Side-chain chemistry at an antibody interface with a bacterial maturase

The largely helical site on this bacterial maturase posed a mixed chemical problem: arginines and lysines lay among exposed aromatic rings, so a binder had to cover hydrophobic surface without burying unpartnered charges.

The target sequence was: MKRRTSRQKYRASLANFRVWSKENRNLPLRLLFGKLNSKLHGYYNYYGLRFNSKSLWDFLYQVERILFKWINSRSQKKSYNWKGFKQLLEEFKVPRPRIAANF

The starting antibody Fv was: VH: QVQLVQSGGGVVQPRRSLRLSCAASGFTFSDYDMHWVRQAPGKGLEWVAVIWYNGSEKYYADSVKGRFTVSRDNSKNTLYLQMNSLRAEDTSVYYCAREADIDDDSDTFINGLDTWGQGTLVTVSS VL: QPVLTQPPSASGSPGQRVTISCSGSSSNIGGFMVNWYQQLPGTAPKLLIYSDDDRASGVPDRFSGSKSGTSASLAISGLQSEDEAVYYCAARDYDMPPSFVFGGGTKLTVL

Predicted structure:
């Protein structure tokens, strides 16, 4: 097994999230966001203490866009615009990376 | 082959309107967010607009907000930019560009505009 | 005003290594991945580097990207005359709409 760089691990994490989102898009929203939040906490804890918080905001952005796409692909369920989706993220307290500029 | 072919440019007087078209081929157009980027003569690139894969979200640079409208017809694989109330400072080459698909399941991650049209010159002069 | 700052020009002799800098802030390069575009005269931009350091399809391995803190760099080793172009960095910005912000471009001259 090849040792992966932090970039390769980032890409693998995002690819795994894509698969997860597609397969789990029909979960009840409370359960879906509970699992999402656990995944994000794990990701931030693993990478957020490495120097330079590069890519953490990009990762969150990509995760949000991927989930937005798959939630809106659900048959017979409510579609959201981006504003409505961001309200869901706030309602379910989706974690954000710690910002290095924490003043 | 992934391709974006543009049309609809020209010379137009101030305060008039023009519609640009960008025809896509070689990929599933409805999976991709699409952008407009412009370049004034001798100047750098300026982002203009984005429309998301399903048309649900549109965003604009402040310089064009309220005057330009981006749209897409996924059944015709075509992206549009409607430019109203044109000003001399809108004179530019306009490019359409495809943002890489966020749902691509390859192990490569792309965060850029991976395909560009050939550009269409719009000249606004009296 | 471009959001990302690049030197307006750079030069090098054939076979040399040249670097092009791109300076941003914590709201863009500090948290988002950088891509680089090459624009040959009279042509559309072409994606050169994505995700900070990955080469687009068909791009030779003498092109490399890197990022540290709020700055990014494009390096071109084994400089060739066909590398004469304008190079743009780009990234997302947290404080801007869901879009890309561009650097002002660096015109590379091969001597």
């Amino acid at each position: 097994m090849k040792r992966r760089t932090s970039r390769q691990k980032y890409r693998a994490s995002l690819a795994n999230f894509r698969v997860w989102s597609k397969e789990n898009r029909n979960l009840p929203l409370r359960l879906l966001f509970g699992k999402l939040n656990s995944k994000l906490h794990g990701y931030y804890n693993y990478y957020g203490l490495r120097f330079n918080s590069k890519s953490l905001w990009d990762f969150l952005y990509q995760v949000e866009r991927i989930l937005f796409k798959w939630i809106n692909s659900r048959s017979q369920k409510k579609s959201y615009n981006w504003k409505g989706f961001k309200q869901l993220l706030e309602e379910f307290k989706v974690p954000r990376p710690r910002i290095a500029a924490n003043f | 082959q992934v391709q974006l072919v543009q049309s609809g440019g020209g010379v137009v007087q101030p305060r008039r309107s023009l519609r640009l078209s960008c025809a896509a081929s070689g990929f599933t157009f409805s999976d991709y967010d699409m952008h407009w980027v412009r370049q004034a003569p001798g100047k750098g690139l300026e982002w203009v607009a984005v429309i998301w894969y399903n048309g649900s979200e549109k965003y604009y640079a402040d310089s064009v907000k309220g005057r330009f409208t981006v749209s897409r017809d996924n059944s015709k694989n075509t992206l549009y930019l409607q430019m109203n109330s044109l000003r001399a400072e809108d004179t530019s080459v306009y490019y359409c560009a495809r943002e890489a698909d966020i749902d691509d399941d390859s192990d490569t991650f792309i965060n850029g505009l991976d395909t560009w049209g050939q550009g269409t010159l719009v000249t606004v002069s009296s | 005003q471009p959001v990302l700052t690049q030197p307006p020009s750079a030069s090098g002799s054939p076979g040399q290594r040249v670097t092009i800098s791109c300076s941003g802030s914590s709201s863009n390069i500090g948290g988002f991945m950088v891509n680089w575009y090459q624009q040959l005269p009279g042509t559309a931009p072409k994606l050169l580097i994505y995700s900070d350091d990955d080469r687009a399809s068909g791009v030779p391995d003498r092109f490399s990207g890197s990022k540290s803190g709020t700055s990014a760099s494009l390096a071109i080793s084994g400089l060739q005359s066909e590398d004469e172009a304008v190079y743009y960095c780009a990234a997302r910005d947290y404080d801007m709409p869901p879009s890309f912000v561009f650097g002002g471009g660096t015109k590379l001259t091969v001597l």

Every structure was computed, and every effect was inferred by comparing predicted interfaces rather than by measurement. Binder residues are labelled heavy or light and numbered sequentially along each chain; unlabelled residues belong to the target. Each candidate was built on and compared with the current lead, initially the starting design.

The first candidate, heavy I102R, replaced a CDR-H3 isoleucine that lay against Arg65 and Ile66 while its backbone hydrogen-bonded to Arg18. For this replacement, the model expected binding to fall. No reliable pose emerged, although a positive charge beside Arg65 may have been hard to accommodate in this setting.

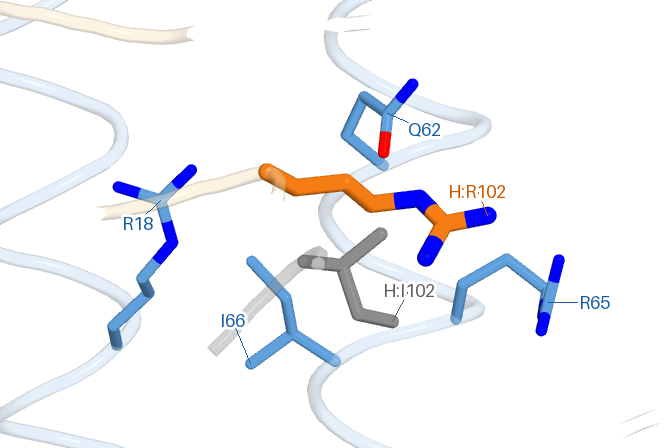
Heavy I102R overlaid on the earlier pose, with the old side chain gray, the new one orange, and target Arg18, Gln62, Arg65 and Ile66 blue. Each close-up shows one of several predicted models, with close polar atoms joined by dashes; some don't hold up in repeat predictions, and the text doesn't count them.

Heavy I102L/F109D changed the same isoleucine and a CDR-H3 phenylalanine touching Leu14 and Gln62. This candidate was predicted to bind much like the current lead. The leucine kept the Arg18 and Arg65 contacts, and the aspartate formed a salt bridge with Arg18, perhaps offsetting the lost packing. Neither was retained.

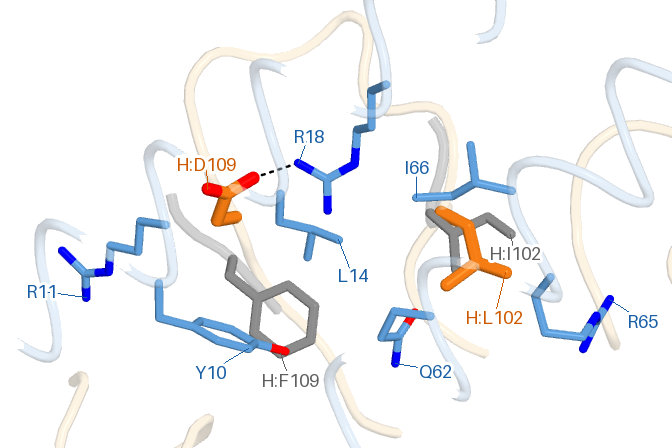
Heavy I102L/F109D with target Leu14, Arg18, Gln62 and Arg65.

Light F32Y added a hydroxyl to a CDR-L1 ring that rested against Trp57, Asp58 and Tyr61. The model indicated impaired binding. The pose was uncertain; the hydroxyl possibly lacked room or a hydrogen-bonding partner.

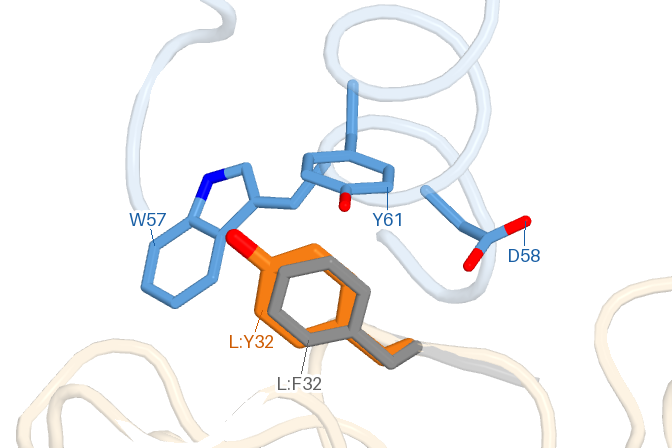
Light F32Y overlaid beside target Trp57, Asp58 and Tyr61.

Heavy F109W/light D54H enlarged the ring on Leu14 and Gln62 and replaced a CDR-L2 aspartate paired with Arg11. Once both were made, the binder was expected to grip far more loosely. It could not be placed reliably, and crowding, the lost charge or both might have been responsible.

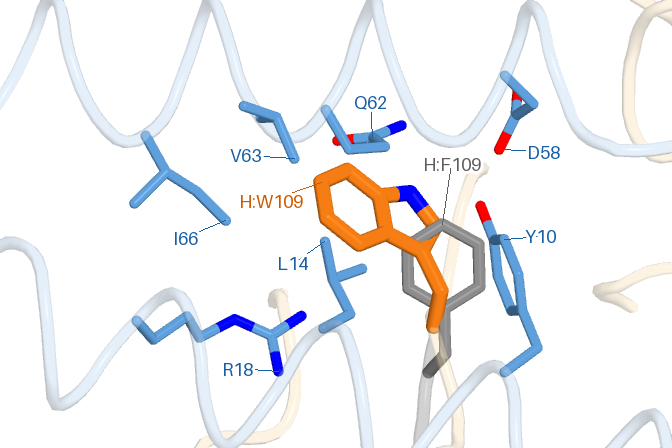
Heavy F109W overlaid beside target Tyr10, Leu14, Arg18 and Gln62.

Light R92H altered a CDR-L3 arginine that lay against Tyr61 and hydrogen-bonded to it. After this replacement, much looser binding was predicted. No dependable structure resulted, but the shorter, mostly neutral histidine may have been unable to reproduce that contact.

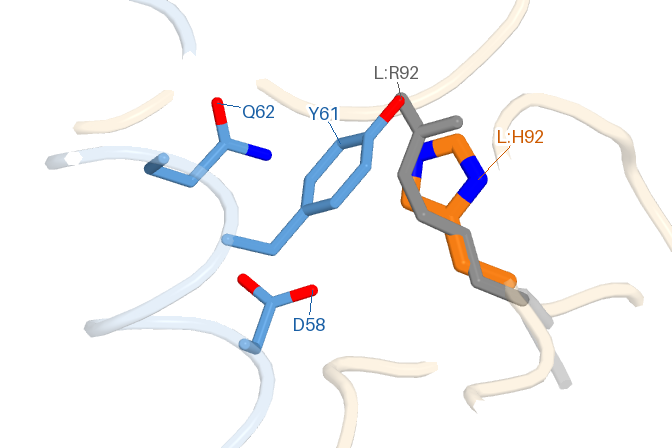
Light R92H overlaid beside target Asp58, Tyr61 and Gln62.

Light F32T exchanged the ring touching Trp57, Asp58 and Tyr61 for a small polar side chain. It appeared to impair modelled binding severely, and the pose was unresolved. Together with the tyrosine result, this suggested a preference for a large, wholly nonpolar ring.

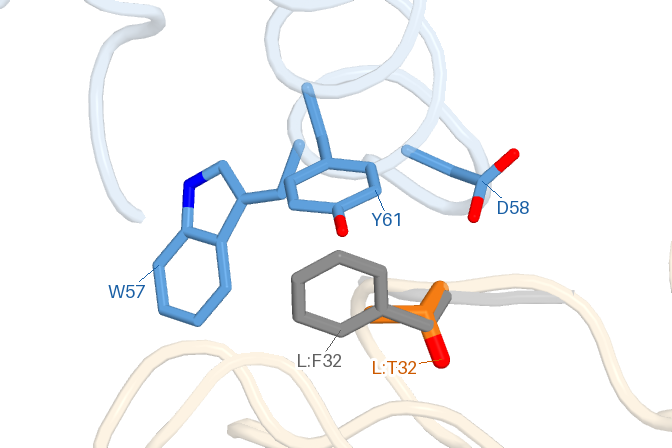
Light F32T overlaid beside target Trp57, Asp58 and Tyr61.

Heavy W52F/I102R shrank the CDR-H2 ring contacting Arg65, Phe68 and Trp82, and again replaced the isoleucine beside Arg65 and Ile66. For this pair, the model expected binding to rise, and it became the current lead. Heavy Phe52 kept the tryptophan's partners, while heavy Arg102 preserved the isoleucine's contacts and added a hydrogen bond to Gln62, despite the like charge of Arg65 nearby. Since the arginine alone had fared worse, the smaller ring evidently helped in its presence, perhaps by letting the loops settle differently. Whether the arginine itself helped remained unknown.

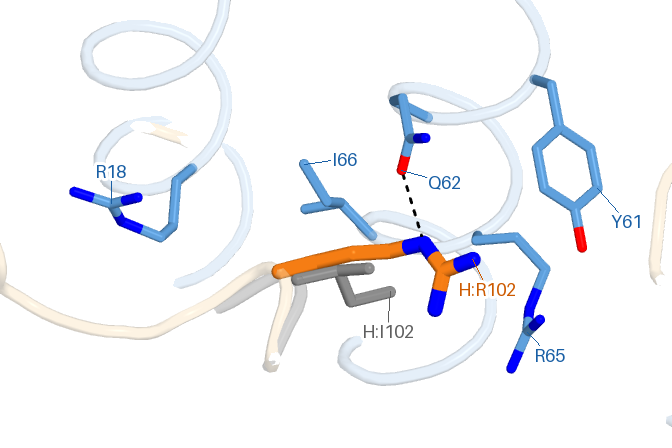
Heavy I102R with target Arg18, Gln62, Arg65 and Ile66.

Light D54N neutralised an aspartate that now lay against Arg7 in a salt bridge. This candidate was predicted to bind far more loosely. Although no clear pose emerged, the similar size of asparagine pointed to charge as the missing property.

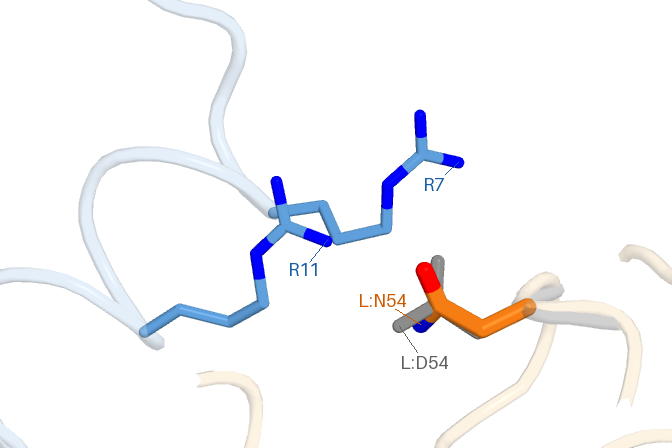
Light D54N overlaid beside target Arg7 and Arg11.

Heavy N54R lengthened a CDR-H2 residue that had no consistent target contact. The model indicated improved binding, and the replacement was carried forward. The arginine lay against Phe68 and Asn72 and hydrogen-bonded to the Tyr80 backbone. Its reach probably recruited uncharged partners that asparagine had missed.

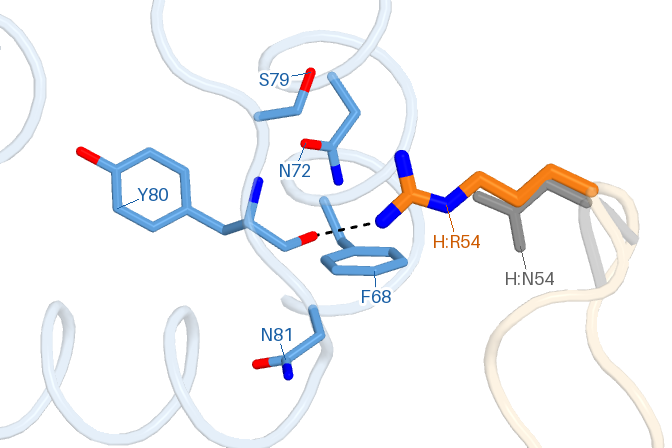
Heavy N54R with target Phe68, Asn72 and Tyr80.

Heavy D104W replaced a CDR-H3 aspartate whose backbone hydrogen-bonded to Arg18. With tryptophan in place, the binder was expected to grip more loosely than the current lead. The new residue only grazed Arg18, and heavy Asp103 lost its contacts with Trp70, suggesting that the bulk had disturbed the loop.

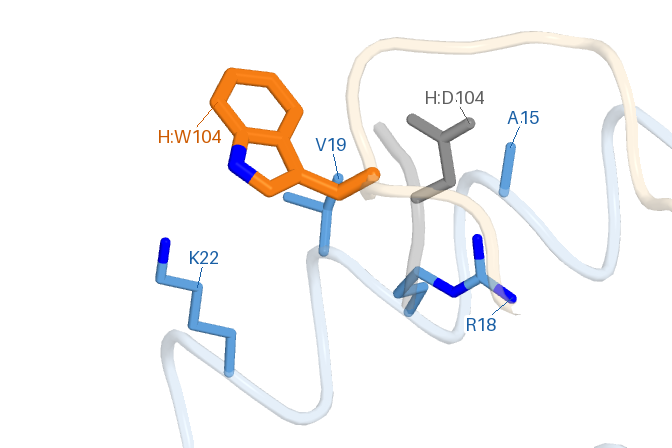
Heavy D104W near target Ala15, Arg18, Val19 and Lys22, with the old binder overlaid on the new pose.

Heavy F52Y added a hydroxyl to the ring among Arg65, Phe68 and Trp82. After this change, the model favored much looser binding and gave no trustworthy pose. Because the larger tryptophan had fitted here, a polar group at the ring's tip seemed a likelier cause than overall size.

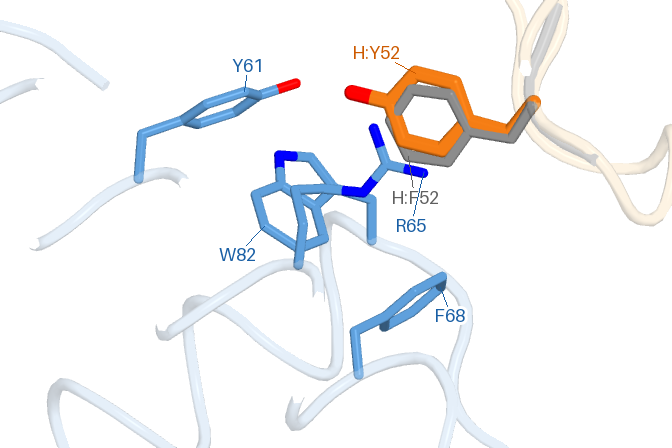
Heavy F52Y overlaid beside target Tyr61, Arg65, Phe68 and Trp82.

Heavy F52P/light R92W replaced that same ring and the arginine resting on Tyr61. The pair appeared to impair predicted binding greatly, leaving the pose undetermined. Proline may have left a cavity or tryptophan crowded Tyr61, but their effects could not be separated.

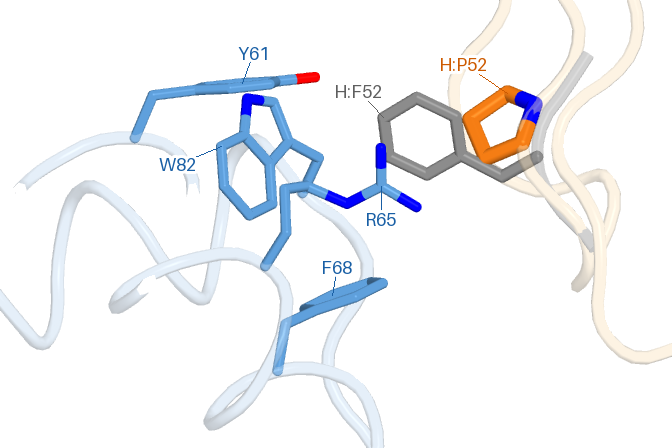
Heavy F52P overlaid beside target Tyr61, Arg65, Phe68 and Trp82.

Light G30T gave a side chain to a CDR-L1 position that brushed Lys54 and Ser55. Here the model expected binding to hold, and the current lead was kept. The threonine made a backbone-to-backbone hydrogen bond with Ser55, apparently for little net benefit.

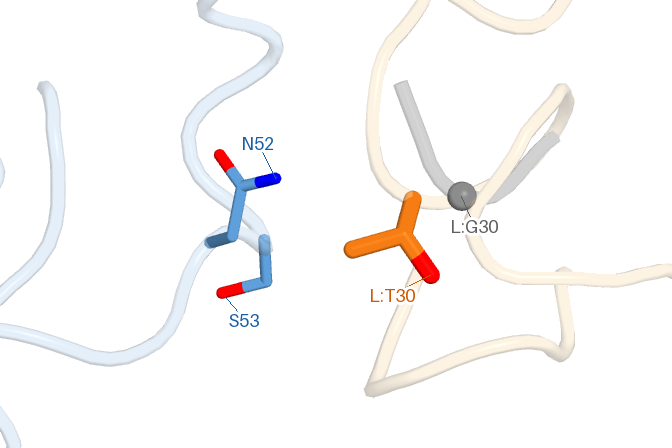
Light G30T with target Asn52 and Ser53.

Light Y94E substituted an acid for the CDR-L3 ring lying on Trp57 and Ile99. This candidate was predicted to bind much more loosely. The glutamate found no lasting contact, presumably because a carboxylate was poorly suited to that hydrophobic patch.

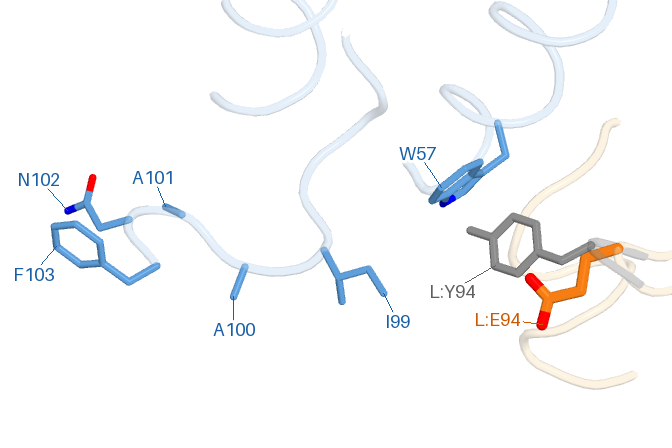
Light Y94E with target Trp57, Ile99 and Ala100.

Light R92A/Y94F truncated the arginine on Tyr61 and removed the hydroxyl from the ring on Trp57 and Ile99. The model indicated severely impaired binding. Neither new residue engaged the target consistently, so CDR-L3 seemed to have lost its footing, although neither replacement could be blamed individually.

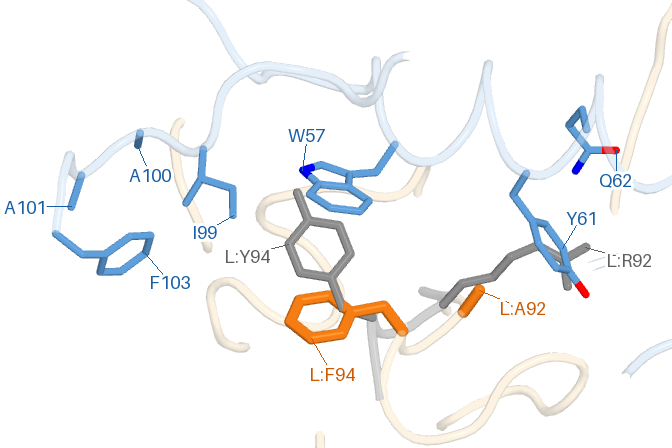
Light R92A/Y94F with target Trp57, Tyr61 and Ile99.

Light Y50V changed a framework tyrosine in only glancing contact with Arg11. Once it was made, the binder was expected to grip far more loosely. Valine made no stable contact, and hydrogen bonds from heavy Asp104 to Arg18 and heavy Asn111 to Asp58 disappeared. The tyrosine's own contact hardly explained this; it may have supported CDR-H3.

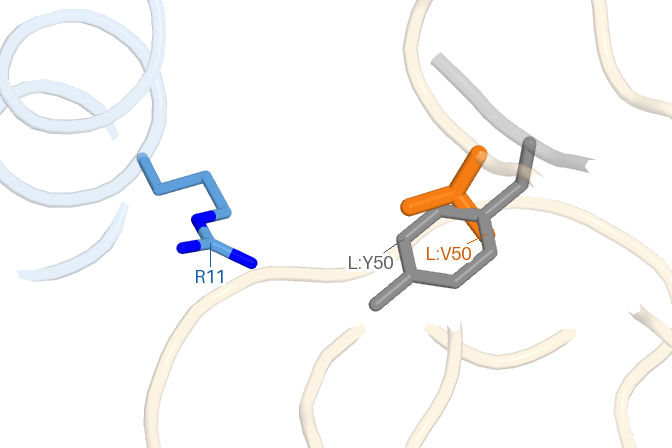
Light Y50V with target Arg11.

Heavy E57D shortened a CDR-H2 glutamate that rested on Phe68. After this replacement, tighter binding was predicted, and the candidate became the current lead. The aspartate met Asn81 and Trp82 and hydrogen-bonded to the Trp82 backbone, as glutamate had in the starting design. A shorter, less flexible side chain may have held that arrangement more readily.

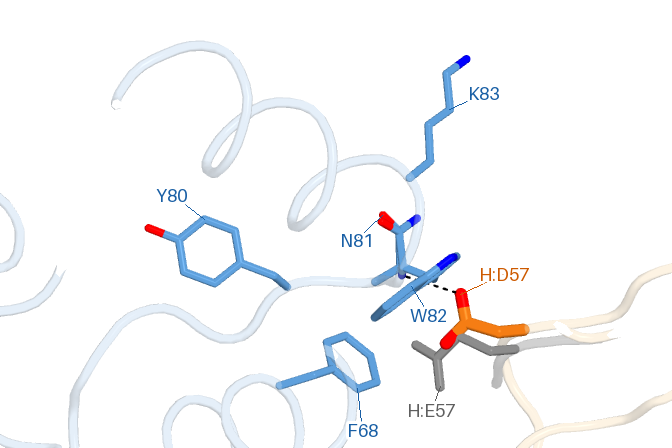
Heavy E57D with target Phe68, Asn81 and Trp82.

The best design overall carried heavy W52F/N54R/E57D/I102R and an unchanged light chain. Its interface was modelled with confidence, and its predicted binding was far better than that of the starting design.

Its sequence was: VH: QVQLVQSGGGVVQPRRSLRLSCAASGFTFSDYDMHWVRQAPGKGLEWVAVIFYRGSDKYYADSVKGRFTVSRDNSKNTLYLQMNSLRAEDTSVYYCAREADRDDDSDTFINGLDTWGQGTLVTVSS VL: QPVLTQPPSASGSPGQRVTISCSGSSSNIGGFMVNWYQQLPGTAPKLLIYSDDDRASGVPDRFSGSKSGTSASLAISGLQSEDEAVYYCAARDYDMPPSFVFGGGTKLTVL

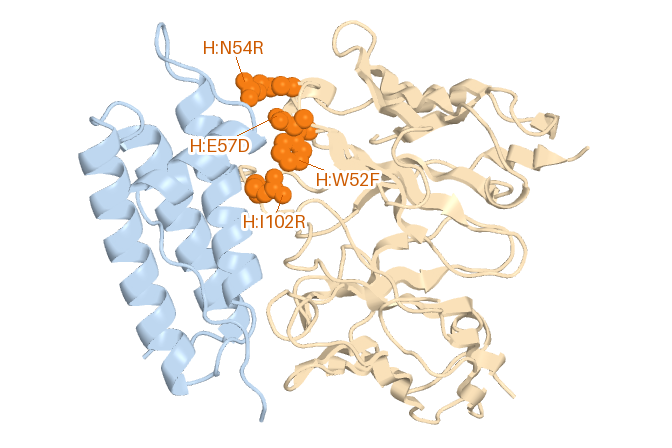
The final complex, with the target pale blue, the binder pale orange and the replaced side chains as orange spheres.

Taken together, the predictions favored close packing on the target's aromatic residues. Around Phe68 and Trp82, this meant phenylalanine at heavy 52, a long arginine at heavy 54 reaching the Tyr80 backbone, and a short acid at heavy 57. Around Trp57 and Tyr61, it meant keeping light Phe32, light Arg92 and light Tyr94. Acids met the basic residues: light Asp54 paired with Arg7 and Arg11, while heavy Asp33, heavy Asp103 and heavy Asp105, which were never varied, paired with Arg65, Lys69 and Arg18, respectively. Arginine at heavy 102 was favored only alongside heavy Phe52.

The predictions argued against adding a hydroxyl to heavy Phe52 or light Phe32, trading the contacting light-chain rings for polar or charged side chains, neutralising light Asp54, placing a bulky ring at heavy 104, or shrinking light Tyr50, however slight its direct contact appeared.